Changes to a nanobody directed at a Streptomyces sigma factor

Target, a Streptomyces sigma factor (possibly one domain of it): MTSDEALIRTLYAEHGKALLSYATRLSGDREVAEDVVQETLIRAWRQPEAMANPAMSRRGWLLTVVRDTVIDRFRAEPARSR

Starting nanobody, numbered sequentially rather than by an antibody scheme: QVQLQESGGGLVQAGGSLRLSCAASGRTDGIILVAWFRQTPGKEREFVAAIALRDGETLYADSVKGRLTISRGNAKNTVSLQMNVLKPDDTAVYYCAALSRDSGSEKHYWGQGTQVTVSS

Folding the sequences together gives this model.
Amino acid sequence: MTSDEALIRTLYAEHGKALLSYATRLSGDREVAEDVVQETLIRAWRQPEAMANPAMSRRGWLLTVVRDTVIDRFRAEPARSR
Amino acid sequence: QVQLQESGGGLVQAGGSLRLSCAASGRTDGIILVAWFRQTPGKEREFVAAIALRDGETLYADSVKGRLTISRGNAKNTVSLQMNVLKPDDTAVYYCAALSRDSGSEKHYWGQGTQVTVSS
């Protein structure tokens, strides 16, 4: 298990239930919600500046990333057609 | 599979109101989320609002909170965007979008857009 995988597992253990609950309410579909939470944690891990933002709690910021991740699924351009 | 048709756009004076409608047809049973986006020339599409069809949960861009309201429409398979206290900055083409899930496959669909023009 890489250190990156261990960090993502830790974030999921601490926040996963809250993120999944919110994502499920927003999407109405458990499989979509699970995918959204996974992507949210990866995006959060890749943005350490945003996670260190003192203006917002870590959980609050992660919920904002869930919201943005759901919005991004409407993509204007299909990734495979580039 | 899914066709989206927007209506209700037009020309309106600043401070006025419009109600946009999005009607979905085709294989609509799999639609889970409907959203409105808007676009001005030279800019990327901007998220406006979304509604989850199962729970009715709504989401708004910060720029439109308190002025725009997304809801289910009165007709089957419709979603509405009530737009109040309109500003010239709200001038854009408004697109309806739908996220659908069918047999584990997620797809998204877009309408052709409806023009909203707000004059002072």

All structures and binding effects described here are predicted, not measured.

1. Gly30→Asn + Ile32→Leu + Leu59→Met + Leu99→Glu. In CDR1, Gly30 makes no lasting contact and Ile32 meets target Asp29 and Val32. Leu59 (CDR2) touches target Leu26, Arg67 and Ile71, and Leu99 (CDR3) touches Arg73 and Phe74. This mutant is predicted to bind far more tightly and becomes the template, the best design so far. Asn30 stays free, Leu32 loses Val32 and Met59 loses Ile71. Glu99 keeps Phe74 and forms a salt bridge with Arg73, a plausible but unisolated source of the gain.

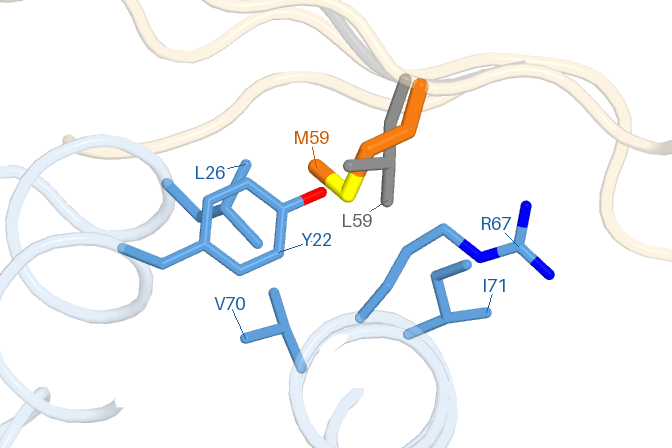
Leu59→Met near target Leu26, Arg67 and Ile71, with the old side chain gray, the new one orange and target residues blue. Dashes in these pictures mark polar contacts in a single prediction; the discussion ignores those that don't recur across predictions.

2. Arg54→Leu + Glu99→Tyr. Arg54 (CDR2) hydrogen-bonds to the backbone of target Gly28, and Glu99 pairs with Arg73. The mutant is expected to bind far less tightly than the template. No reliable complex emerges. Leucine cannot make the hydrogen bond, nor tyrosine the salt bridge, and either loss could contribute.

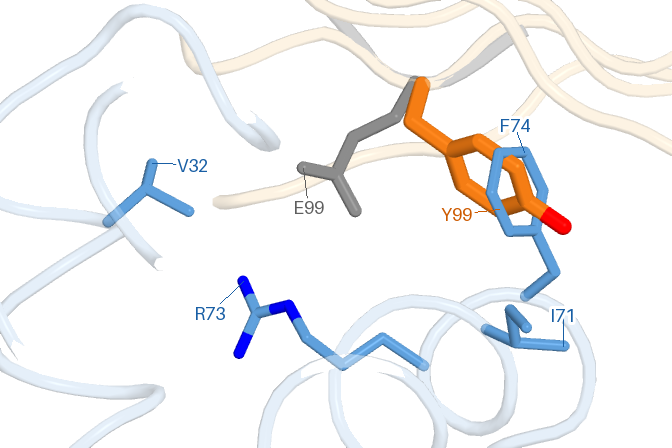
Glu99→Tyr, laid onto the template's pose, near target Arg73 and Phe74.

3. Met59→Leu + His108→Asn. Met59 rests against target Leu26 and Arg67, while His108 (CDR3) touches Arg73 and Phe74 and hydrogen-bonds to the Arg73 backbone. The changes leave predicted affinity about as is, and the template stays. Leu59 retains both partners and Asn108 keeps the hydrogen bond and Phe74, so each appears to fill its predecessor's role.

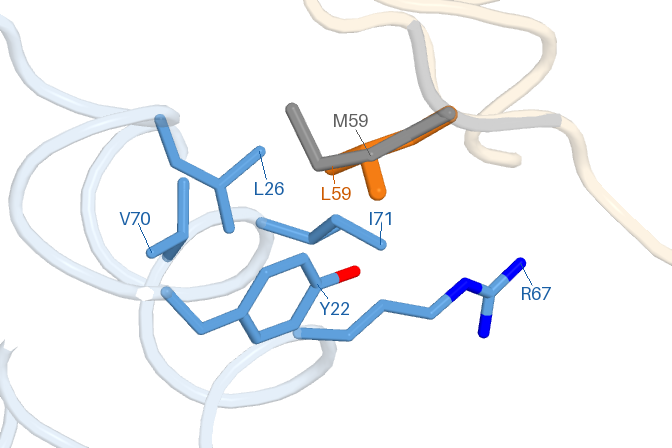
Met59→Leu near target Leu26 and Arg67.

4. Arg54→Ser + Met59→Leu. Arg54 bonds to target Gly28, and Met59 contacts Leu26 and Arg67. Computed affinity falls sharply. Ser54 only grazes Gly28, Leu59 adds Ile71, and binder Glu99 loses its bridge to Arg73. Binder Asp55 and Asp62 gain bridges to Arg25 and Arg67, apparently without compensating. The cost may lie in this combination rather than in either change.

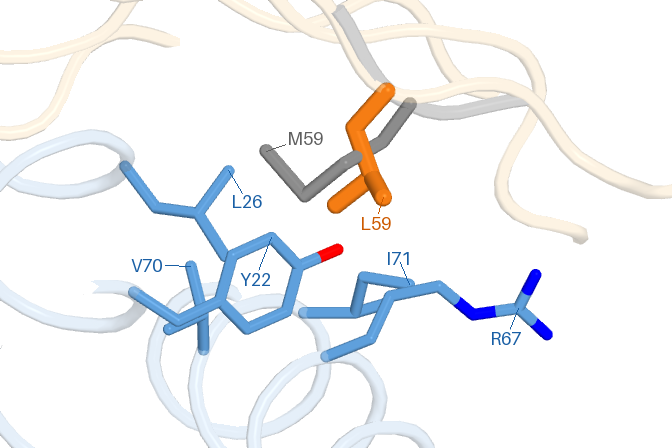
Met59→Leu near target Leu26, Arg67 and Ile71.

5. Ala35→Val + Met59→Asp + Glu106→Tyr + His108→Tyr. Ala35 (CDR1) and His108 flank target Phe74, and Met59 covers Leu26 and Arg67. Glu106 (CDR3) touches Val32 and pairs with Arg73, though close to the like-charged Asp35. Modelled binding is severely impaired, with no dependable placement of the nanobody. Crowding around Phe74, a charge against Leu26 and a lost salt bridge are all possible causes.

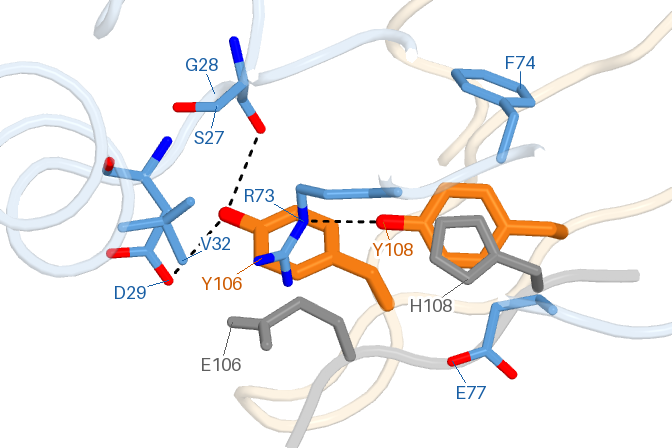
Glu106→Tyr + His108→Tyr near target Val32, Arg73 and Phe74.

6. Leu33→Arg + Arg101→Lys. Leu33 (CDR1) lies against target Phe74, while Arg101 (CDR3) touches Val32 and forms salt bridges with Asp29 and Glu31. The mutant is predicted to bind far more loosely and has no convincing binding mode. Lysine preserves the charge at 101, so the likelier problem is Arg33, long and charged at a hydrophobic site near target Arg73.

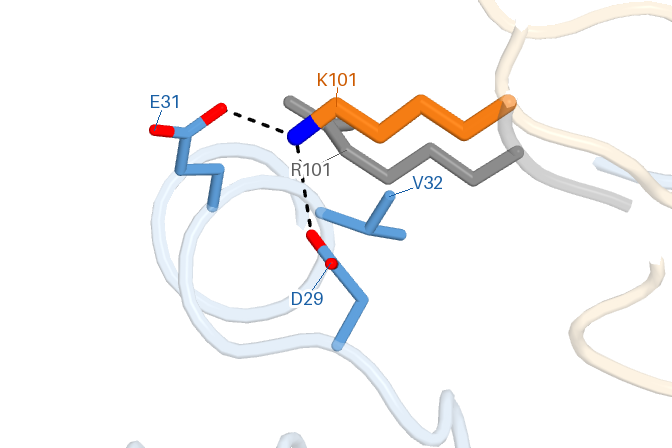
Arg101→Lys near target Asp29, Glu31 and Val32.

7. Asp55→Thr + His108→Asn. Asp55 (CDR2) only brushes target Thr24 and Arg25, and His108 bonds to the Arg73 backbone. The mutant is predicted to bind more tightly than the template, and replaces it. Thr55 lies against Arg25 and hydrogen-bonds to its backbone, Asn108 bonds to the backbones of both Arg73 and Phe74, and binder Arg54 gains a bridge to Asp29. These polar contacts probably help. Asn108 brought no net gain in mutant 3, which hints at Thr55 without isolating it.

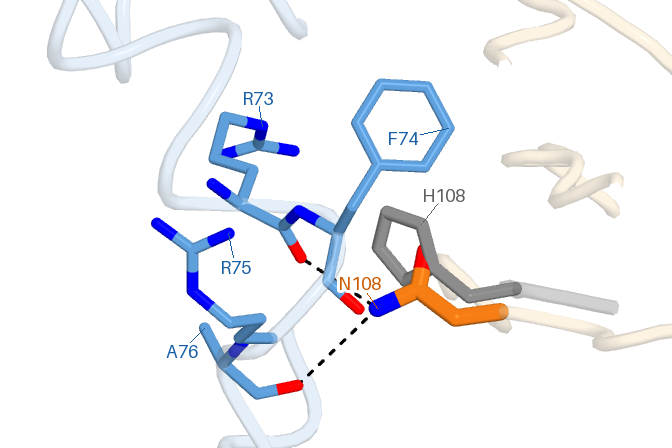
His108→Asn near target Arg73 and Phe74.

8. Leu32→Trp + Glu106→Ser. Leu32 touches target Asp29, and Glu106 pairs with Arg73. The changes greatly weaken predicted affinity. Trp32 reaches Leu26, Ser27, Val32 and Val70, but the nanobody shifts and its Arg54 loses both the hydrogen bond and the salt bridge. Ser106 offers Arg73 only a hydrogen bond. The added hydrophobic contact seems not to repay these losses.

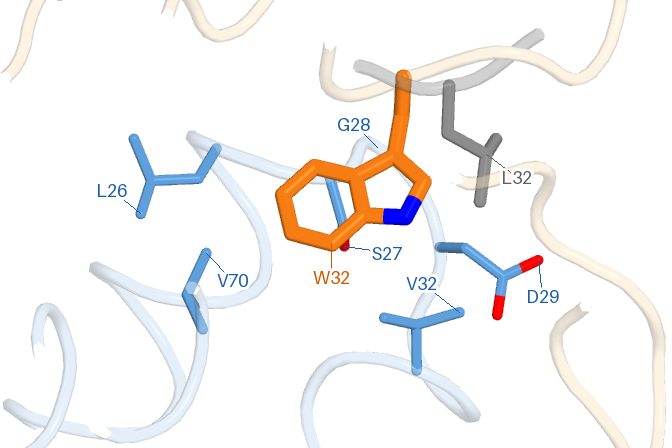
Leu32→Trp near target Leu26, Ser27, Val32 and Val70.

9. Leu33→Arg + Arg54→Ser + Glu99→Leu + Glu106→Ser. Leu33 sits among target Ser27, Val70 and Phe74, Arg54 holds Gly28 and Asp29, and both glutamates pair with Arg73. Expected affinity drops steeply, and the complex cannot be modelled with confidence. Removing both acidic partners of Arg73 while placing a positive charge nearby is a likely explanation.

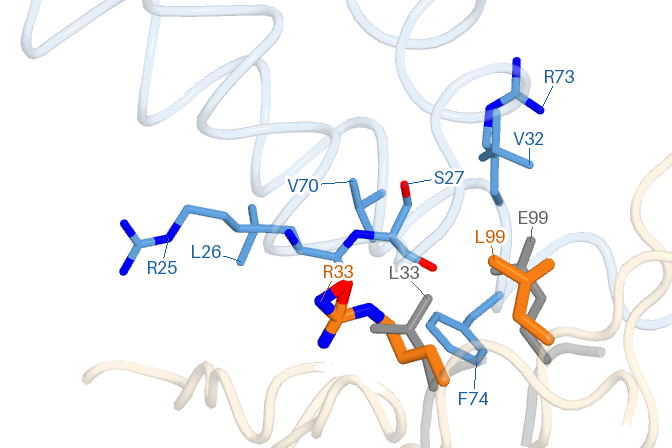
Leu33→Arg + Glu99→Leu near target Val70, Arg73 and Phe74.

10. Glu99→Asp + Asn108→Phe. Both original residues engage target Arg73 and Phe74. Predicted binding is strongly impaired. The nanobody moves to another surface, where Asp99 pairs with target Arg58 and Phe108 meets Met51 and Arg58. The shorter acid may reach Arg73 poorly, and a phenyl ring cannot replace asparagine's hydrogen bonds.

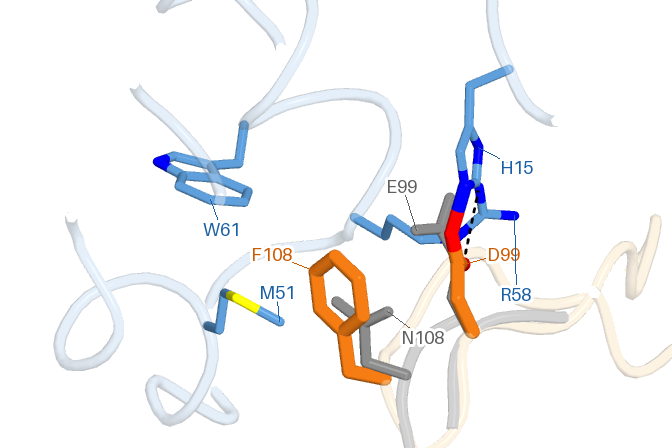
Asn108→Phe + Glu99→Asp near target Met51 and Arg58, with the old binder laid onto the new pose.

11. Leu33→Ile + Ala52→Ser + Glu99→Pro + Asn108→Asp. Ala52 (CDR2) touches target Leu26, while the other three surround Phe74, with Glu99 and Asn108 also holding Arg73. The mutant is computed to bind far more loosely, and its position is unresolved. Proline removes a salt bridge and may distort CDR3, while Asp108 cannot donate side-chain hydrogen bonds to backbone carbonyls.

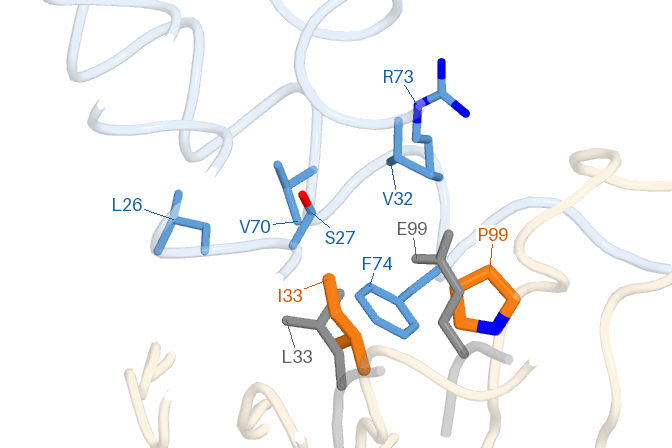
Leu33→Ile + Glu99→Pro near target Val70, Arg73 and Phe74.

12. Ala35→Gly + Arg101→Ser. Ala35 contacts target Phe74, and Arg101 bridges to Asp29 and Glu31. The mutant is expected to bind about as tightly as the template, which is retained. Both new residues hardly reach the target, and binder Glu99 loses its salt bridge. Binder Phe47 and Ala50 now meet Phe74, so repacking may offset the losses.

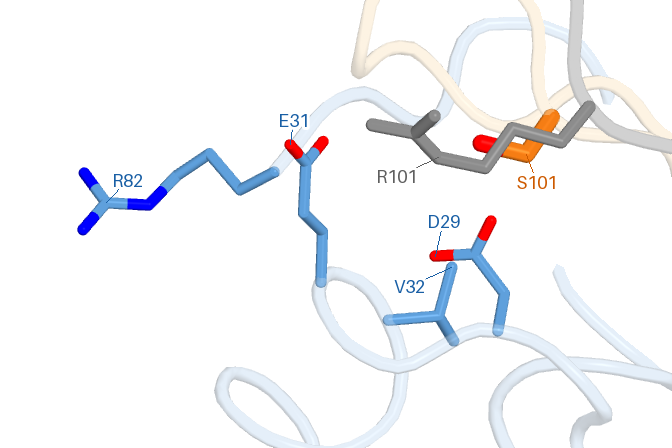
Arg101→Ser near target Asp29, Glu31 and Val32.

13. Arg54→Ser + Arg101→Lys. Arg54 holds target Gly28 and Asp29, and Arg101 pairs with Asp29 and Glu31. The changes leave modelled affinity essentially unaltered and are not adopted. Ser54 scarcely meets Gly28, but Lys101 maintains both bridges. Arg54 thus seems dispensable here. The contrast with mutant 4 may reflect the different template or accompanying change.

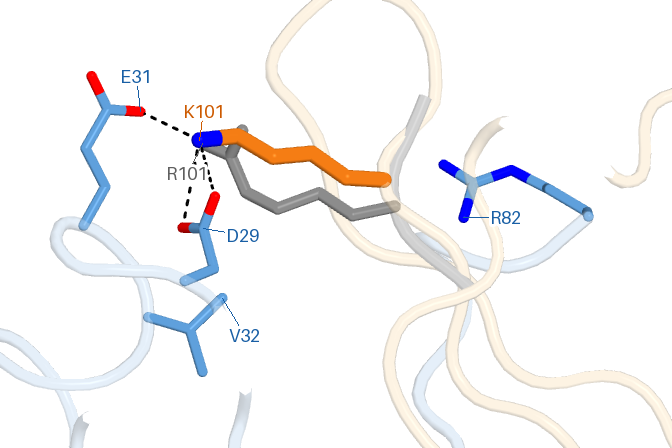
Arg101→Lys near target Asp29 and Glu31.

14. Leu32→Ile + Leu33→Phe + Arg54→Ala + Gly104→Trp. Leu32 and Arg54 contact the target's Gly28–Asp29 loop, Leu33 meets Ser27, Val70 and Phe74, and Gly104 (CDR3) has no steady partner. Predicted affinity declines markedly. Ile32 moves to Val32, Phe33 adds Leu26, Ala54 disengages, and Trp104 reaches Asp35, Val36 and Arg73. The nanobody shifts, perhaps displaced by the two rings, and its Arg101 loses Glu31.

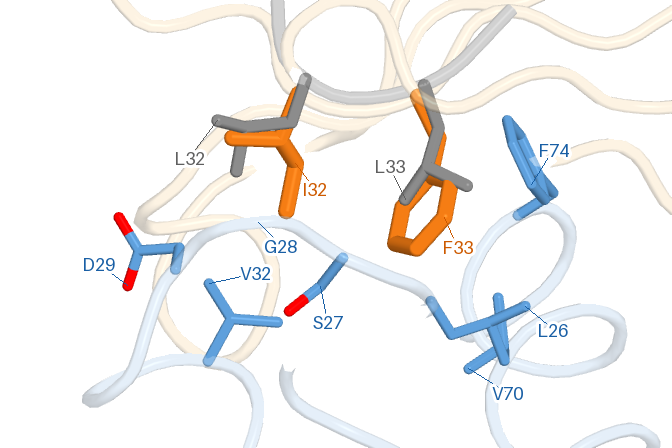
Leu33→Phe + Leu32→Ile near target Leu26, Val32, Val70 and Phe74.

15. Leu32→Ile + Leu33→Phe + Gly104→Lys + Asn108→Lys. Leu32 touches target Asp29, Leu33 meets Ser27, Val70 and Phe74, Gly104 is free, and Asn108 bonds to the Arg73 and Phe74 backbones. Computed binding is heavily impaired. Ile32 adds Ser27 and Val32, Phe33 keeps leucine's partners, and Lys104 skims Glu31. Lys108 gives up the hydrogen bonds and brings like charge to Arg73, while binder Thr55 and Glu57 lose close contact with Arg25. Both effects may contribute.

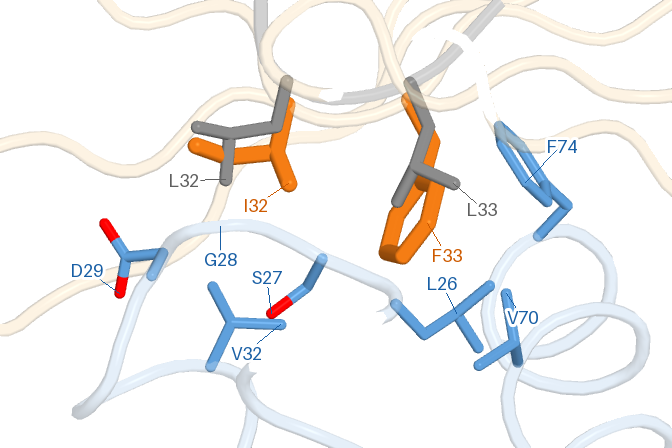
Leu33→Phe + Leu32→Ile near target Ser27, Asp29, Val32 and Phe74.

16. Leu33→Asn + Arg101→Lys. Leu33 contacts target Ser27, Val70 and Phe74, and Arg101 pairs with Asp29 and Glu31. The mutant is predicted to bind much like the template, which stays. Asn33 retains only Phe74, and Lys101 keeps both bridges. Position 33 evidently accepts a compact neutral residue, which supports Arg33 as the difficulty in mutant 6.

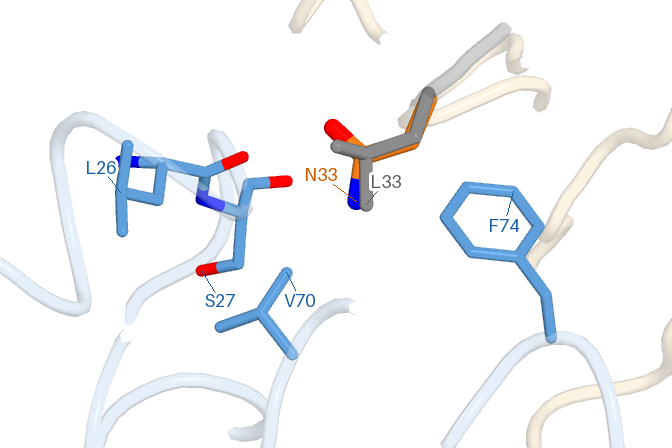
Leu33→Asn near target Ser27, Val70 and Phe74.

The best design overall is mutant 7, predicted to bind far more tightly than the starting nanobody. It carries Gly30→Asn + Ile32→Leu + Asp55→Thr + Leu59→Met + Leu99→Glu + His108→Asn.

Final sequence: QVQLQESGGGLVQAGGSLRLSCAASGRTDNILLVAWFRQTPGKEREFVAAIALRTGETMYADSVKGRLTISRGNAKNTVSLQMNVLKPDDTAVYYCAAESRDSGSEKNYWGQGTQVTVSS

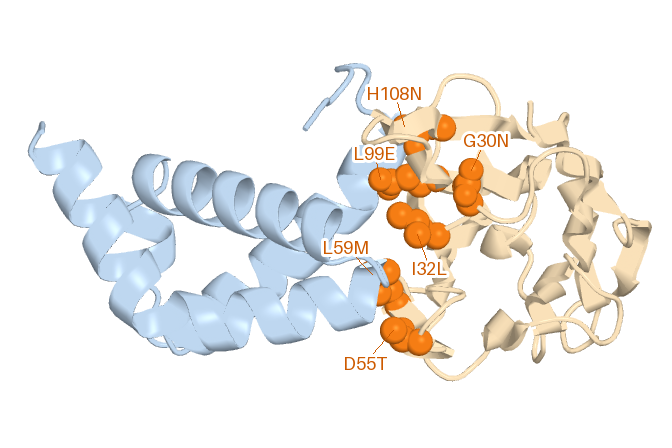
The final complex, with the target pale blue, the binder pale orange and side chains that differ from the start as orange spheres.

Although no change is tested singly, the predictions favor enclosing target Phe74 with binder Leu33, Ala35, Phe37, Ala97 and Trp110. They favor glutamates at binder 99 and 106 for target Arg73, and a neutral hydrogen-bonding residue at 108, such as asparagine, for the adjoining backbone. In CDR2, Thr55 and Glu57 suit target Arg25, while methionine or leucine at 59 suits Leu26 and Arg67. Binder Arg54 and Arg101 complement the acidic Asp29–Glu31 stretch, but each can be replaced in some combinations without predicted loss.

The predictions disfavor combinations that put arginine at binder 33, aromatic bulk at 32, 33 or 108, or charge at 59 or 108, or that replace Glu99 or Glu106. Extra contacts bring no predicted benefit in the mutants that shift the nanobody from its position.